# Side-chain swaps in a minibinder for a PPE family protein

The target is a PPE family protein from Mycolicibacterium vanbaalenii.

Target sequence: MSWWSIQPHGGVYGGRTVVGPAWPNVDEQVLEQAATTFERFRDHVRTTVIPDLQAQMMALADAWDGAGSEAARDEASAIIDEHEANALLASVIAQKLRAIEAAVVNAKNAANANAQLVQADCDTTNGLPGLTADEREALNDARVARGIEENIGVVSDGAAQLAADLGLPPGTPGADGKVAGHT

Starting binder sequence: MDLDELEAEFKAIRESLKDSVPDYDDTDHDAFAYVVQLLAAFIYFTFEGFFRLYSDYLKAKRR

Backbone model:
């Protein structure tokens, strides 16, 4: 069983349009695995840790009366609340990881679809009669250059939309500083 | 889940998120890699809280 992550287009021409900033260089399988681990932690806290603590708190209520028991139950309740907050945070982190995974997959599929169009256009050019080898190379290089620009836009627009959806700060201007603000 | 297993899994997550993006300086930073790095930094700073609270639970349970 091989890698499940989406690979960039492998064609001689199209493949040149899915490198560097023209490809979303994130391994979405790592994001999925991380999300699963945070979900397992959340579930462990909710199904084992919190019920164990609740049972301990109930045993205190049954065993003791008065101010000592009340103070111990208040402390146990506060600890349970902290565990509930951690389970919720783990759930939020997993949700964000899965959102990034989905956006990476979408951007990879879009970039690969465009790379396939570039490949087909270059194959058409290679089949045209009456071109010198230099003319054919120039036309194919121009088509690839346009495809690279298009895929840089796919990646930057996808990342900008993701950041907006997650409520995260815009990306650095050095990477692709066209992202508008977010709410 | 015991404490050693939990610690190993969170360490593996942290390392795996670092491995999910290219190891470039900021001038070559991919826009998606920036978002992942921001989330990874957030996870890194919250990791101690998860670990400490769960470690306290396990220590209390062993008594």
């Amino acid at each position: 069983m091989s890698w499940w992550s989406i690979q960039p287009h492998g064609g001689v021409y199209g493949g040149r349009t899915v490198v560097g900033p023209a490809w979303p260089n994130v391994d979405e399988q790592v994001l999925e695995q991380a999300a699963t681990t945070f979900e397992r932690f959340r579930d462990h806290v909710r199904t084992t840790v919190i019920p164990d603590l609740q049972a301990q708190m109930m045993a205190l209520a049954d065993a003791w009366d008065g101010a000592g028991s009340e103070a111990a139950r208040d402390e146990a309740s506060a600890i349970i609340d902290e565990h509930e907050a951690n389970a919720l945070l783990a759930s939020v982190i997993a949700q964000k990881l899965r959102a990034i995974e989905a956006a990476v997959v979408n951007a990879k599929n879009a970039a690969n679809a465009n790379a396939q169009l570039v490949q087909a256009d270059c194959d058409t050019t290679n089949g045209l009669p009456g071109l010198t080898a230099d003319e054919r190379e120039a036309l194919n290089d121009a088509r690839v250059a346009r495809g690279i620009e298009e895929n840089i836009g796919v990646v930057s627009d996808g990342a900008a939309q993701l950041a907006a959806d997650l409520g995260l700060p815009p990306g650095t201007p050095g990477a692709d500083g066209k992202v508008a603000g977010h709410t | 889940m015991d404490l050693d297993e939990l610690e190993a899994e969170f360490k593996a997550i942290r390392e795996s998120l670092k491995d999910s993006v290219p190891d470039y300086d900021d001038t070559d930073h991919d826009a998606f890699a920036y978002v992942v790095q921001l989330l990874a930094a957030f996870i890194y700073f919250t990791f101690e809280g998860f670990f400490r609270l769960y470690s306290d639970y396990l220590k209390a349970k062993r008594r």

All structures and changes in binding described here are computed predictions, not measurements.

## Threonine in place of Val35, lysine in place of Ile43

Problem: How do these swaps in the binder's second helix compare with the starting design, the first template?

Solution: Predicted binding is far weaker, and the template stays. Val35 rests against target Ile100, Leu162 and Leu168, and binder Ile43 against target Phe38 and Ile93. The variant has no reliable modelled position on the target, probably because a hydroxyl or a charge is costly to bury among hydrocarbons.

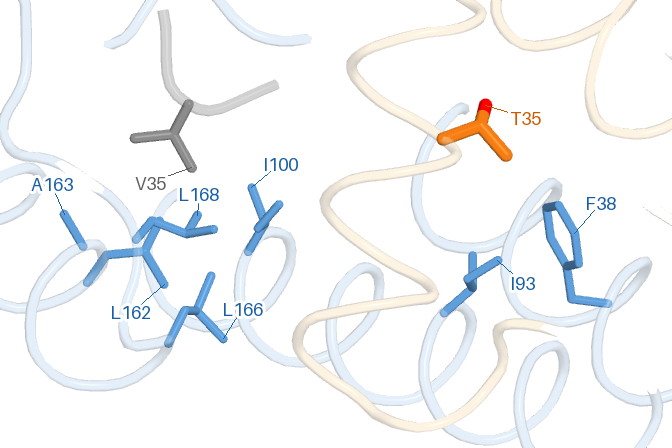
Threonine in place of Val35, overlaid on the earlier pose near target Ile100, Leu162 and Leu168, with the old side chain gray, the new orange and target residues blue. These views use one predicted model apiece and draw its polar contacts as dashes; some don't hold up in repeat predictions, and the text doesn't count them.

## Isoleucine in place of Val35, alanine in place of Tyr44

Problem: What follows when one side chain in the second helix grows and another shrinks?

Solution: Predicted affinity rises, and this variant becomes the template. Binder Ile35 keeps valine's contacts and also reaches target Ala159 and Ala163. Binder position 44 has no lasting contact with either residue. Fuller packing at 35 is the likelier explanation, though the swaps are not tested apart.

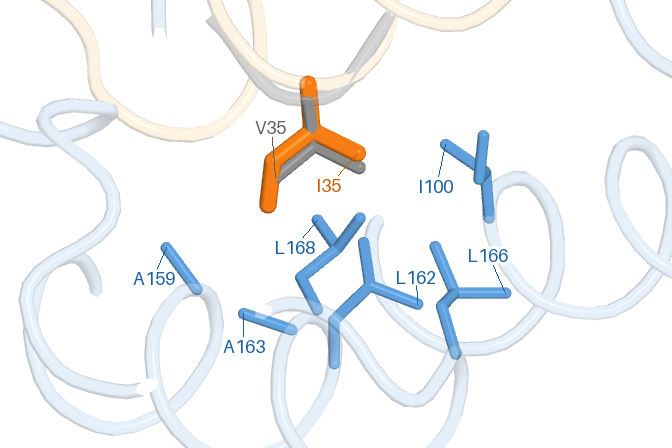
Isoleucine in place of Val35, near target Ile100, Ala159, Leu162, Ala163 and Leu168.

## Valine in place of Phe51, methionine in place of Tyr54

Problem: What does removing two aromatic rings from the second helix do?

Solution: The variant ranks higher and becomes the template. Met54 keeps tyrosine's contact with target Val49 but loses its packing and hydrogen bond with target His44. Binder position 51 stays out of steady contact. Elsewhere, binder Ile43 gains target Leu97 and binder Phe47 gains target Phe38, so the helix may settle better.

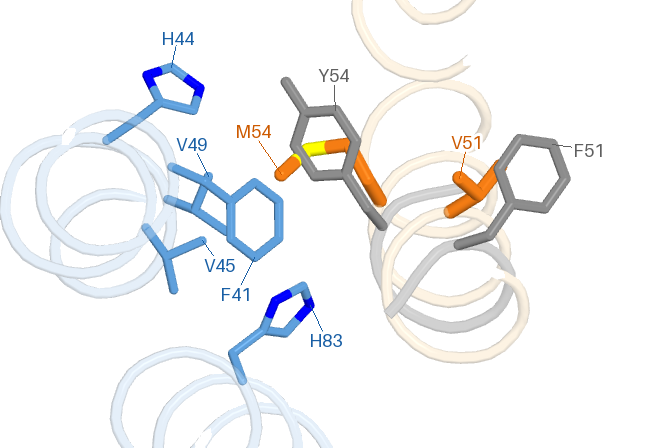
Methionine in place of Tyr54 and valine in place of Phe51, near target Phe41, His44 and Val49.

## Lysine in place of Ile35, arginine in place of Tyr57

Problem: How does the second helix take two new positive charges?

Solution: Predicted affinity falls sharply, so the template is kept. Ile35 fills a nonpolar pocket around target Leu162, while binder Tyr57 lies against target Val49 and Leu53 and hydrogen-bonds to target Asp52. The variant finds no dependable pose. Arginine could in principle pair with that aspartate, making buried lysine the stronger suspect.

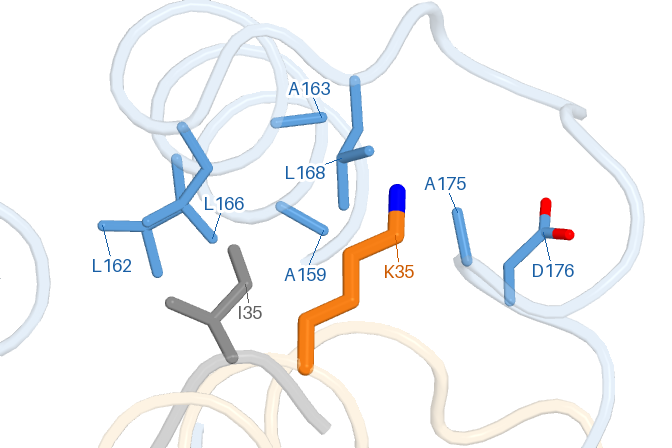
Lysine in place of Ile35, near target Leu162, Ala163 and Leu168.

## Threonine in place of Val21, aspartate in place of Leu53

Problem: What happens when the binder's loop and second helix each gain a polar group?

Solution: Predicted affinity is about the same, and the template stays. Binder position 21 only grazes target Asn25 and Val26 either way. Asp53 gives up leucine's packing on target Glu82 and His83, sits near that glutamate's like charge, and hydrogen-bonds to target Asn86. The bond may offset the costs.

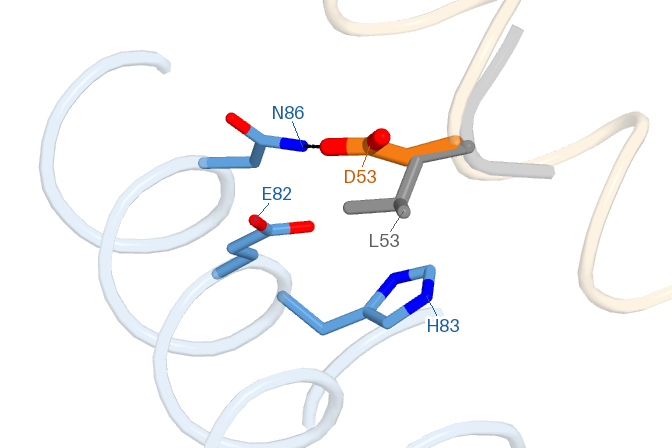
Aspartate in place of Leu53, near target Glu82, His83 and Asn86.

## Phenylalanine in place of Leu6, tyrosine in place of Phe50

Problem: Does adding a ring to the first helix and a hydroxyl to the second matter?

Solution: The variant ranks lower and is set aside. Binder position 6 touches target Phe41 either way. Phe50 nestles among target Phe38, Phe41, Asn86, Leu89, Ala90 and Ile93, but Tyr50 keeps only Asn86 and adds target Val45. The hydroxyl seems to displace the ring from its pocket.

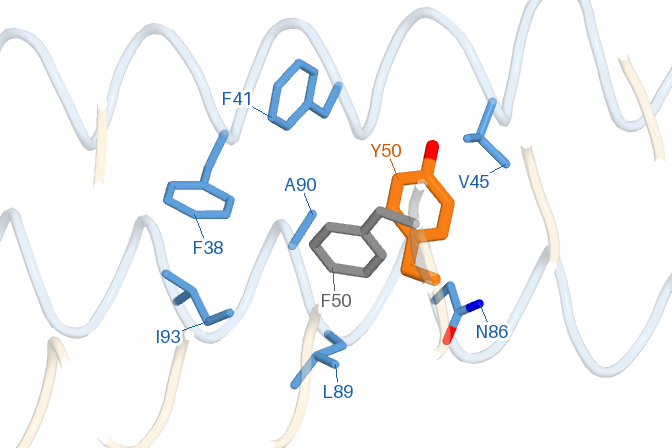
Tyrosine in place of Phe50, near target Phe38, Phe41, Val45 and Asn86.

## Asparagine in place of Phe50, alanine in place of Leu53

Problem: How does the binder fare with two smaller side chains late in its second helix?

Solution: Predicted binding is much weaker, leaving the template unchanged. Asn50 merely brushes target Asn86 and Leu89, and Ala53 loses target Glu82 and His83. Binder Phe47 picks up some of the old ring's partners, apparently without making up for it.

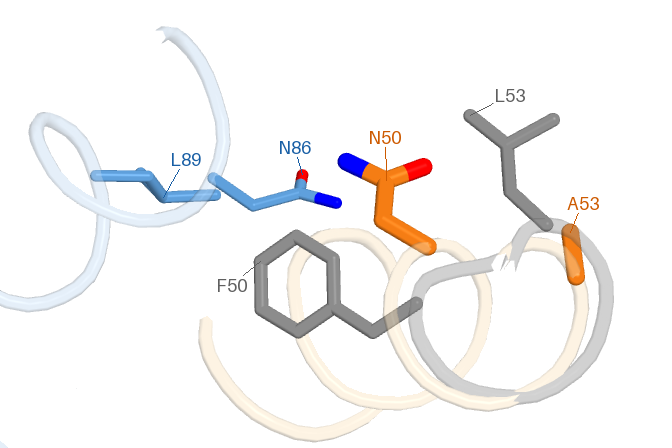
Asparagine in place of Phe50 and alanine in place of Leu53, near target Asn86 and Leu89, with the old binder overlaid on the new pose.

## Asparagine in place of His29, methionine in place of Phe47

Problem: What comes of replacing one ring in the loop and another in the second helix?

Solution: Predicted affinity is higher, making this the template. Binder position 29 has no steady contact before or after, and Met47 meets target Phe38 as phenylalanine does. Flexible methionine may fit more easily, but the contacts do not explain the gain.

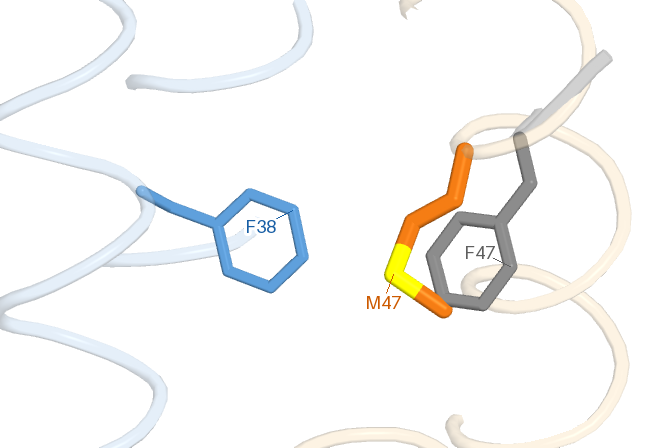
Methionine in place of Phe47, beside target Phe38.

## Valine in place of Ile13, asparagine in place of Phe50

Problem: What if a side chain shrinks in each helix?

Solution: The variant ranks far lower, and the template stands. Val13 keeps isoleucine's contacts with target Ala34, Thr37 and Phe38. Asn50 touches target Phe41 and hydrogen-bonds to target Asn86, but abandons the rest of the pocket. One polar bond seems poor compensation for a buried ring.

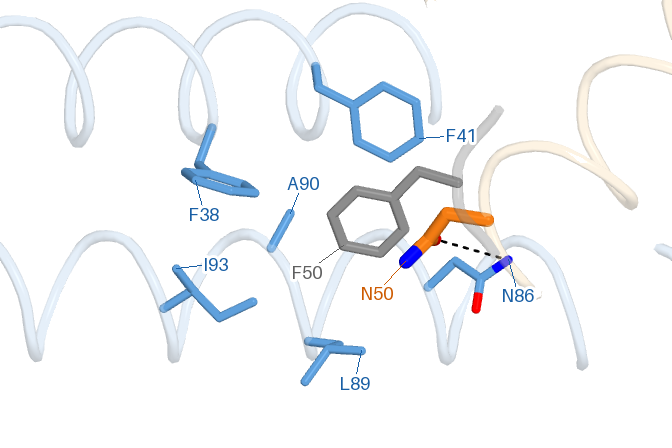
Asparagine in place of Phe50, near target Phe41, Asn86 and Ile93.

## Phenylalanine in place of Glu9, asparagine in place of Ser16

Problem: How do these two swaps in the first helix affect the design?

Solution: Predicted affinity falls steeply, so neither is kept. Phe9 trades glutamate's salt bridge with target Arg40 for packing on target Thr37, and Asn16 loosens serine's contact with target Val30. The lost charge pair is a plausible cause, though binder Met47 also leaves target Phe38.

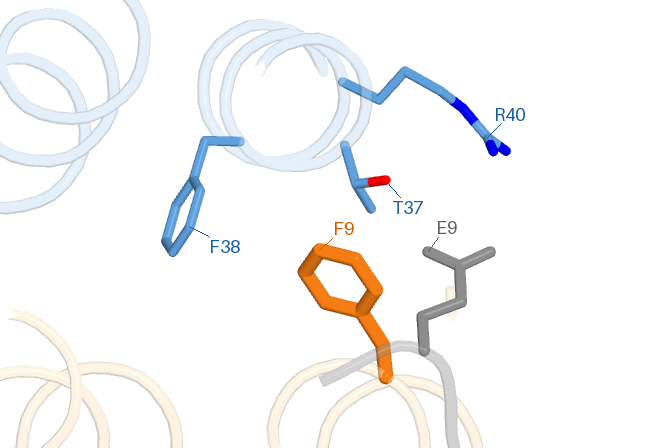
Phenylalanine in place of Glu9, near target Thr37 and Arg40.

## Leucine in place of Ile13, leucine in place of Ile35

Problem: Does moving a side-chain branch in each helix make a difference?

Solution: The pair is predicted to be harmful, and the template stays. Leu13 retains the same partners, while Leu35 loses target Ile100 and gains target Ala159. Binder Phe10 also slips off target Phe38. Size and polarity are unchanged, so shape probably matters at one or both sites.

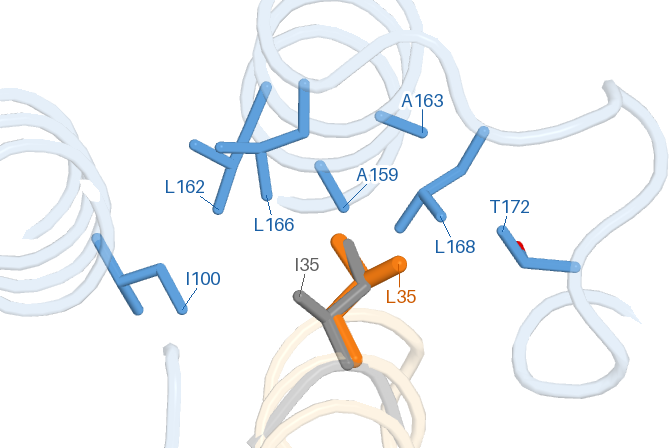
Leucine in place of Ile35, near target Ile100, Ala159 and Leu162.

## Threonine in place of Leu17, leucine in place of Phe32

Problem: What follows from these swaps, late in the first helix and early in the second?

Solution: Predicted affinity is much lower, and the template is retained. Binder position 17 only skims the target either way. Leu32 keeps the ring's contacts with target Pro24, Val104, Val155 and Ala159, but misses target Ala103, Ala107, Gly158 and Leu162. It probably underfills this broad pocket.

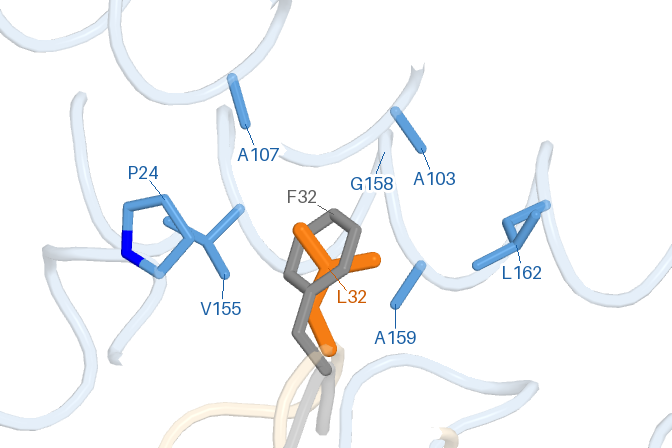
Leucine in place of Phe32, near target Pro24, Ala103, Ala107, Val155 and Leu162.

## Phenylalanine in place of Tyr24, histidine in place of Phe42

Problem: What does exchanging rings in the loop and second helix do?

Solution: The swaps are predicted to be harmless but bring no gain, so the template stays. Phe24 loses a faint touch on target Asn25, and His42 loses phenylalanine's packing on target Leu89 and Ile93. Those contacts seem dispensable, perhaps because other binder residues cover the same surface.

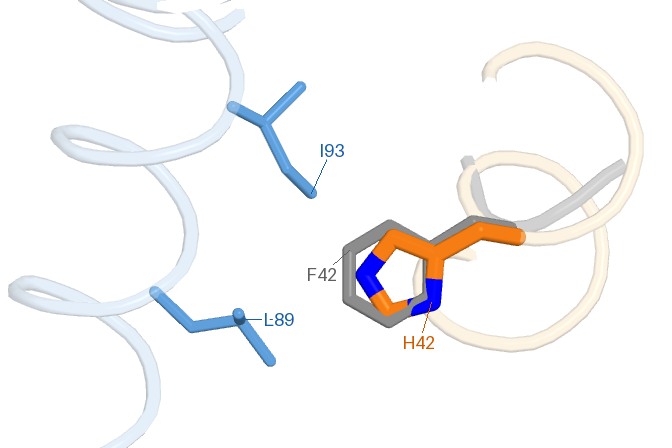
Histidine in place of Phe42, near target Leu89 and Ile93.

## Lysine in place of Ile13, isoleucine in place of Thr46

Problem: What if the first helix gains a charge while the second loses a hydroxyl?

Solution: Predicted binding is weaker, and the variant is dropped. Binder position 46 touches target Leu89 and Ile93 either way. Lys13 keeps target Ala34 and Thr37 but leaves Phe38 for Gln33, suggesting that its charge turns away from the nonpolar surface.

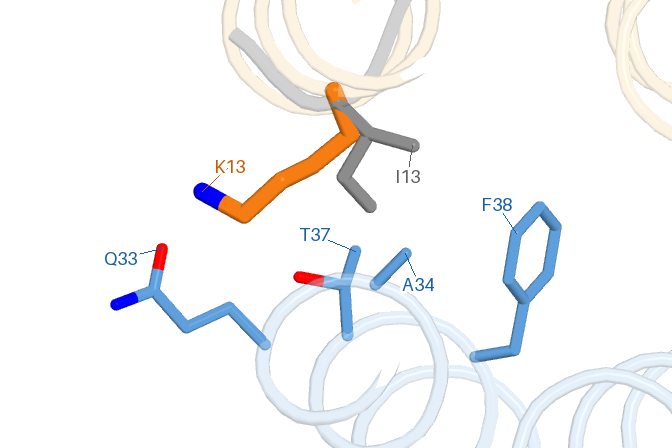
Lysine in place of Ile13, near target Gln33, Ala34, Thr37 and Phe38.

## Valine in place of Ile13, glutamine in place of Leu39

Problem: How does a shorter side chain in the first helix combine with an amide in the second?

Solution: Predicted affinity rises, and this becomes the template. Val13 preserves isoleucine's contacts, while Gln39 keeps target Ile100 but loses target Lys96 and Leu97. The contacts do not account for the improvement. Valine's presence here does suggest that asparagine at binder position 50 drives the loss in their earlier pairing.

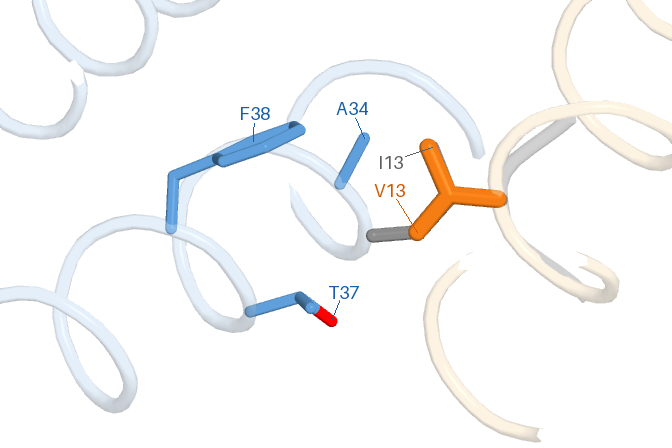
Valine in place of Ile13, near target Ala34, Thr37 and Phe38.

## Phenylalanine in place of Leu6, isoleucine in place of Ala31

Problem: What does extra bulk at these two binder positions do?

Solution: The variant ranks much lower, so the template stays. Phe6 adds target His44 to its contact with target Phe41. Ile31 presses on target Ala159, Gly174 and Ala175, an area alanine only grazes. Binder Ile35 loses target Ala159 and binder Met47 loses target Phe38, so the bulk may pry better contacts apart.

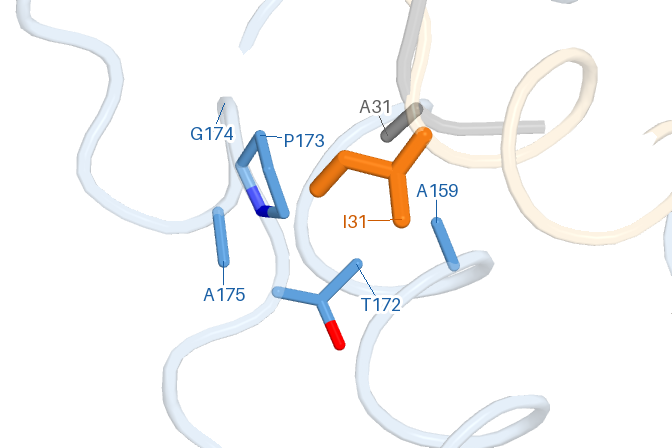
Isoleucine in place of Ala31, near target Ala159, Gly174 and Ala175.

## Asparagine in place of Phe50, glutamate in place of Leu58

Problem: How do two polar swaps late in the second helix fare?

Solution: Predicted binding is far weaker, and neither is adopted. Asn50 again hydrogen-bonds to target Asn86 while vacating much of the pocket. Binder position 58 makes no steady contact either way, though binder Lys61 loses its salt bridge with target Asp52. Asparagine at 50 recurs in large losses with different partner swaps, making it the likely cause.

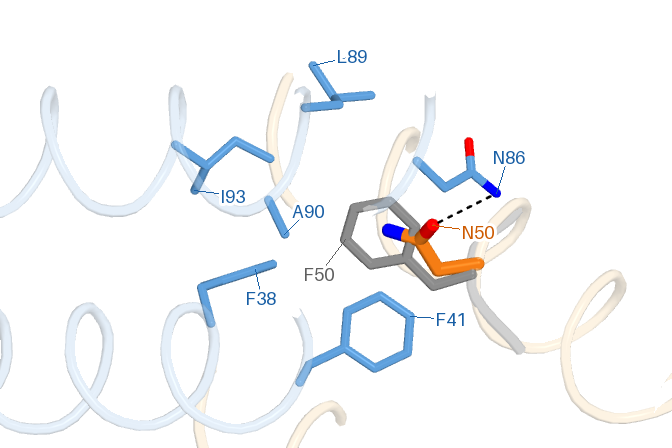
Asparagine in place of Phe50, near target Phe38, Phe41, Asn86 and Leu89.

## What this target wants

The best design is the last template, which ranks far higher than the start and has a confidently predicted interface. It carries Val13, Asn29, Ile35, Gln39, Ala44, Met47, Val51 and Met54.

Final binder sequence: MDLDELEAEFKAVRESLKDSVPDYDDTDNDAFAYIVQLQAAFIAFTMEGFVRLMSDYLKAKRR

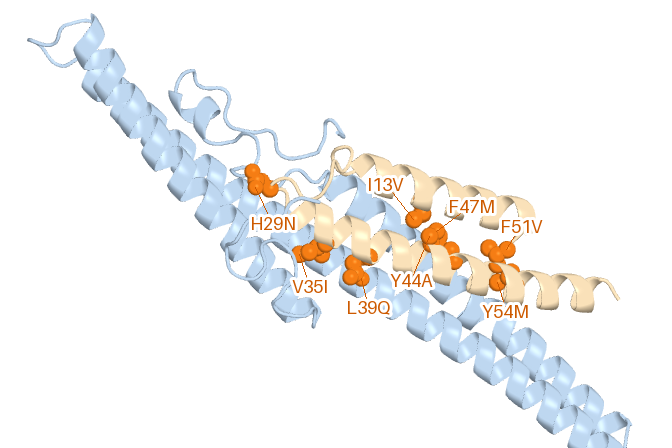
The final complex, with the target pale blue, the binder pale orange and side chains that differ from the start as orange spheres.

The predictions favor well-fitted nonpolar anchors on the binder's second helix: phenylalanine at 32 between target Pro24 and Val155, isoleucine at 35 against target Leu162 and Ala163, and phenylalanine at 50 among target Phe38, Phe41 and Ile93. Between them, they favor keeping Ile43 and Met47 against target Phe38. On the first helix, they favor valine or isoleucine at 13 and glutamate at 9, opposite target Arg40. Binder Tyr57 and Lys61 engage target Asp52 in the best design, while binder positions 39, 42 and 53 appear to tolerate polar residues.

Since every swap comes paired, single-site lessons remain inferences. With that caution, the predictions favor avoiding polar or charged groups at binder positions 35, 43 and 50, a charge at 13, a smaller side chain at 32, and extra bulk at 6 or 31.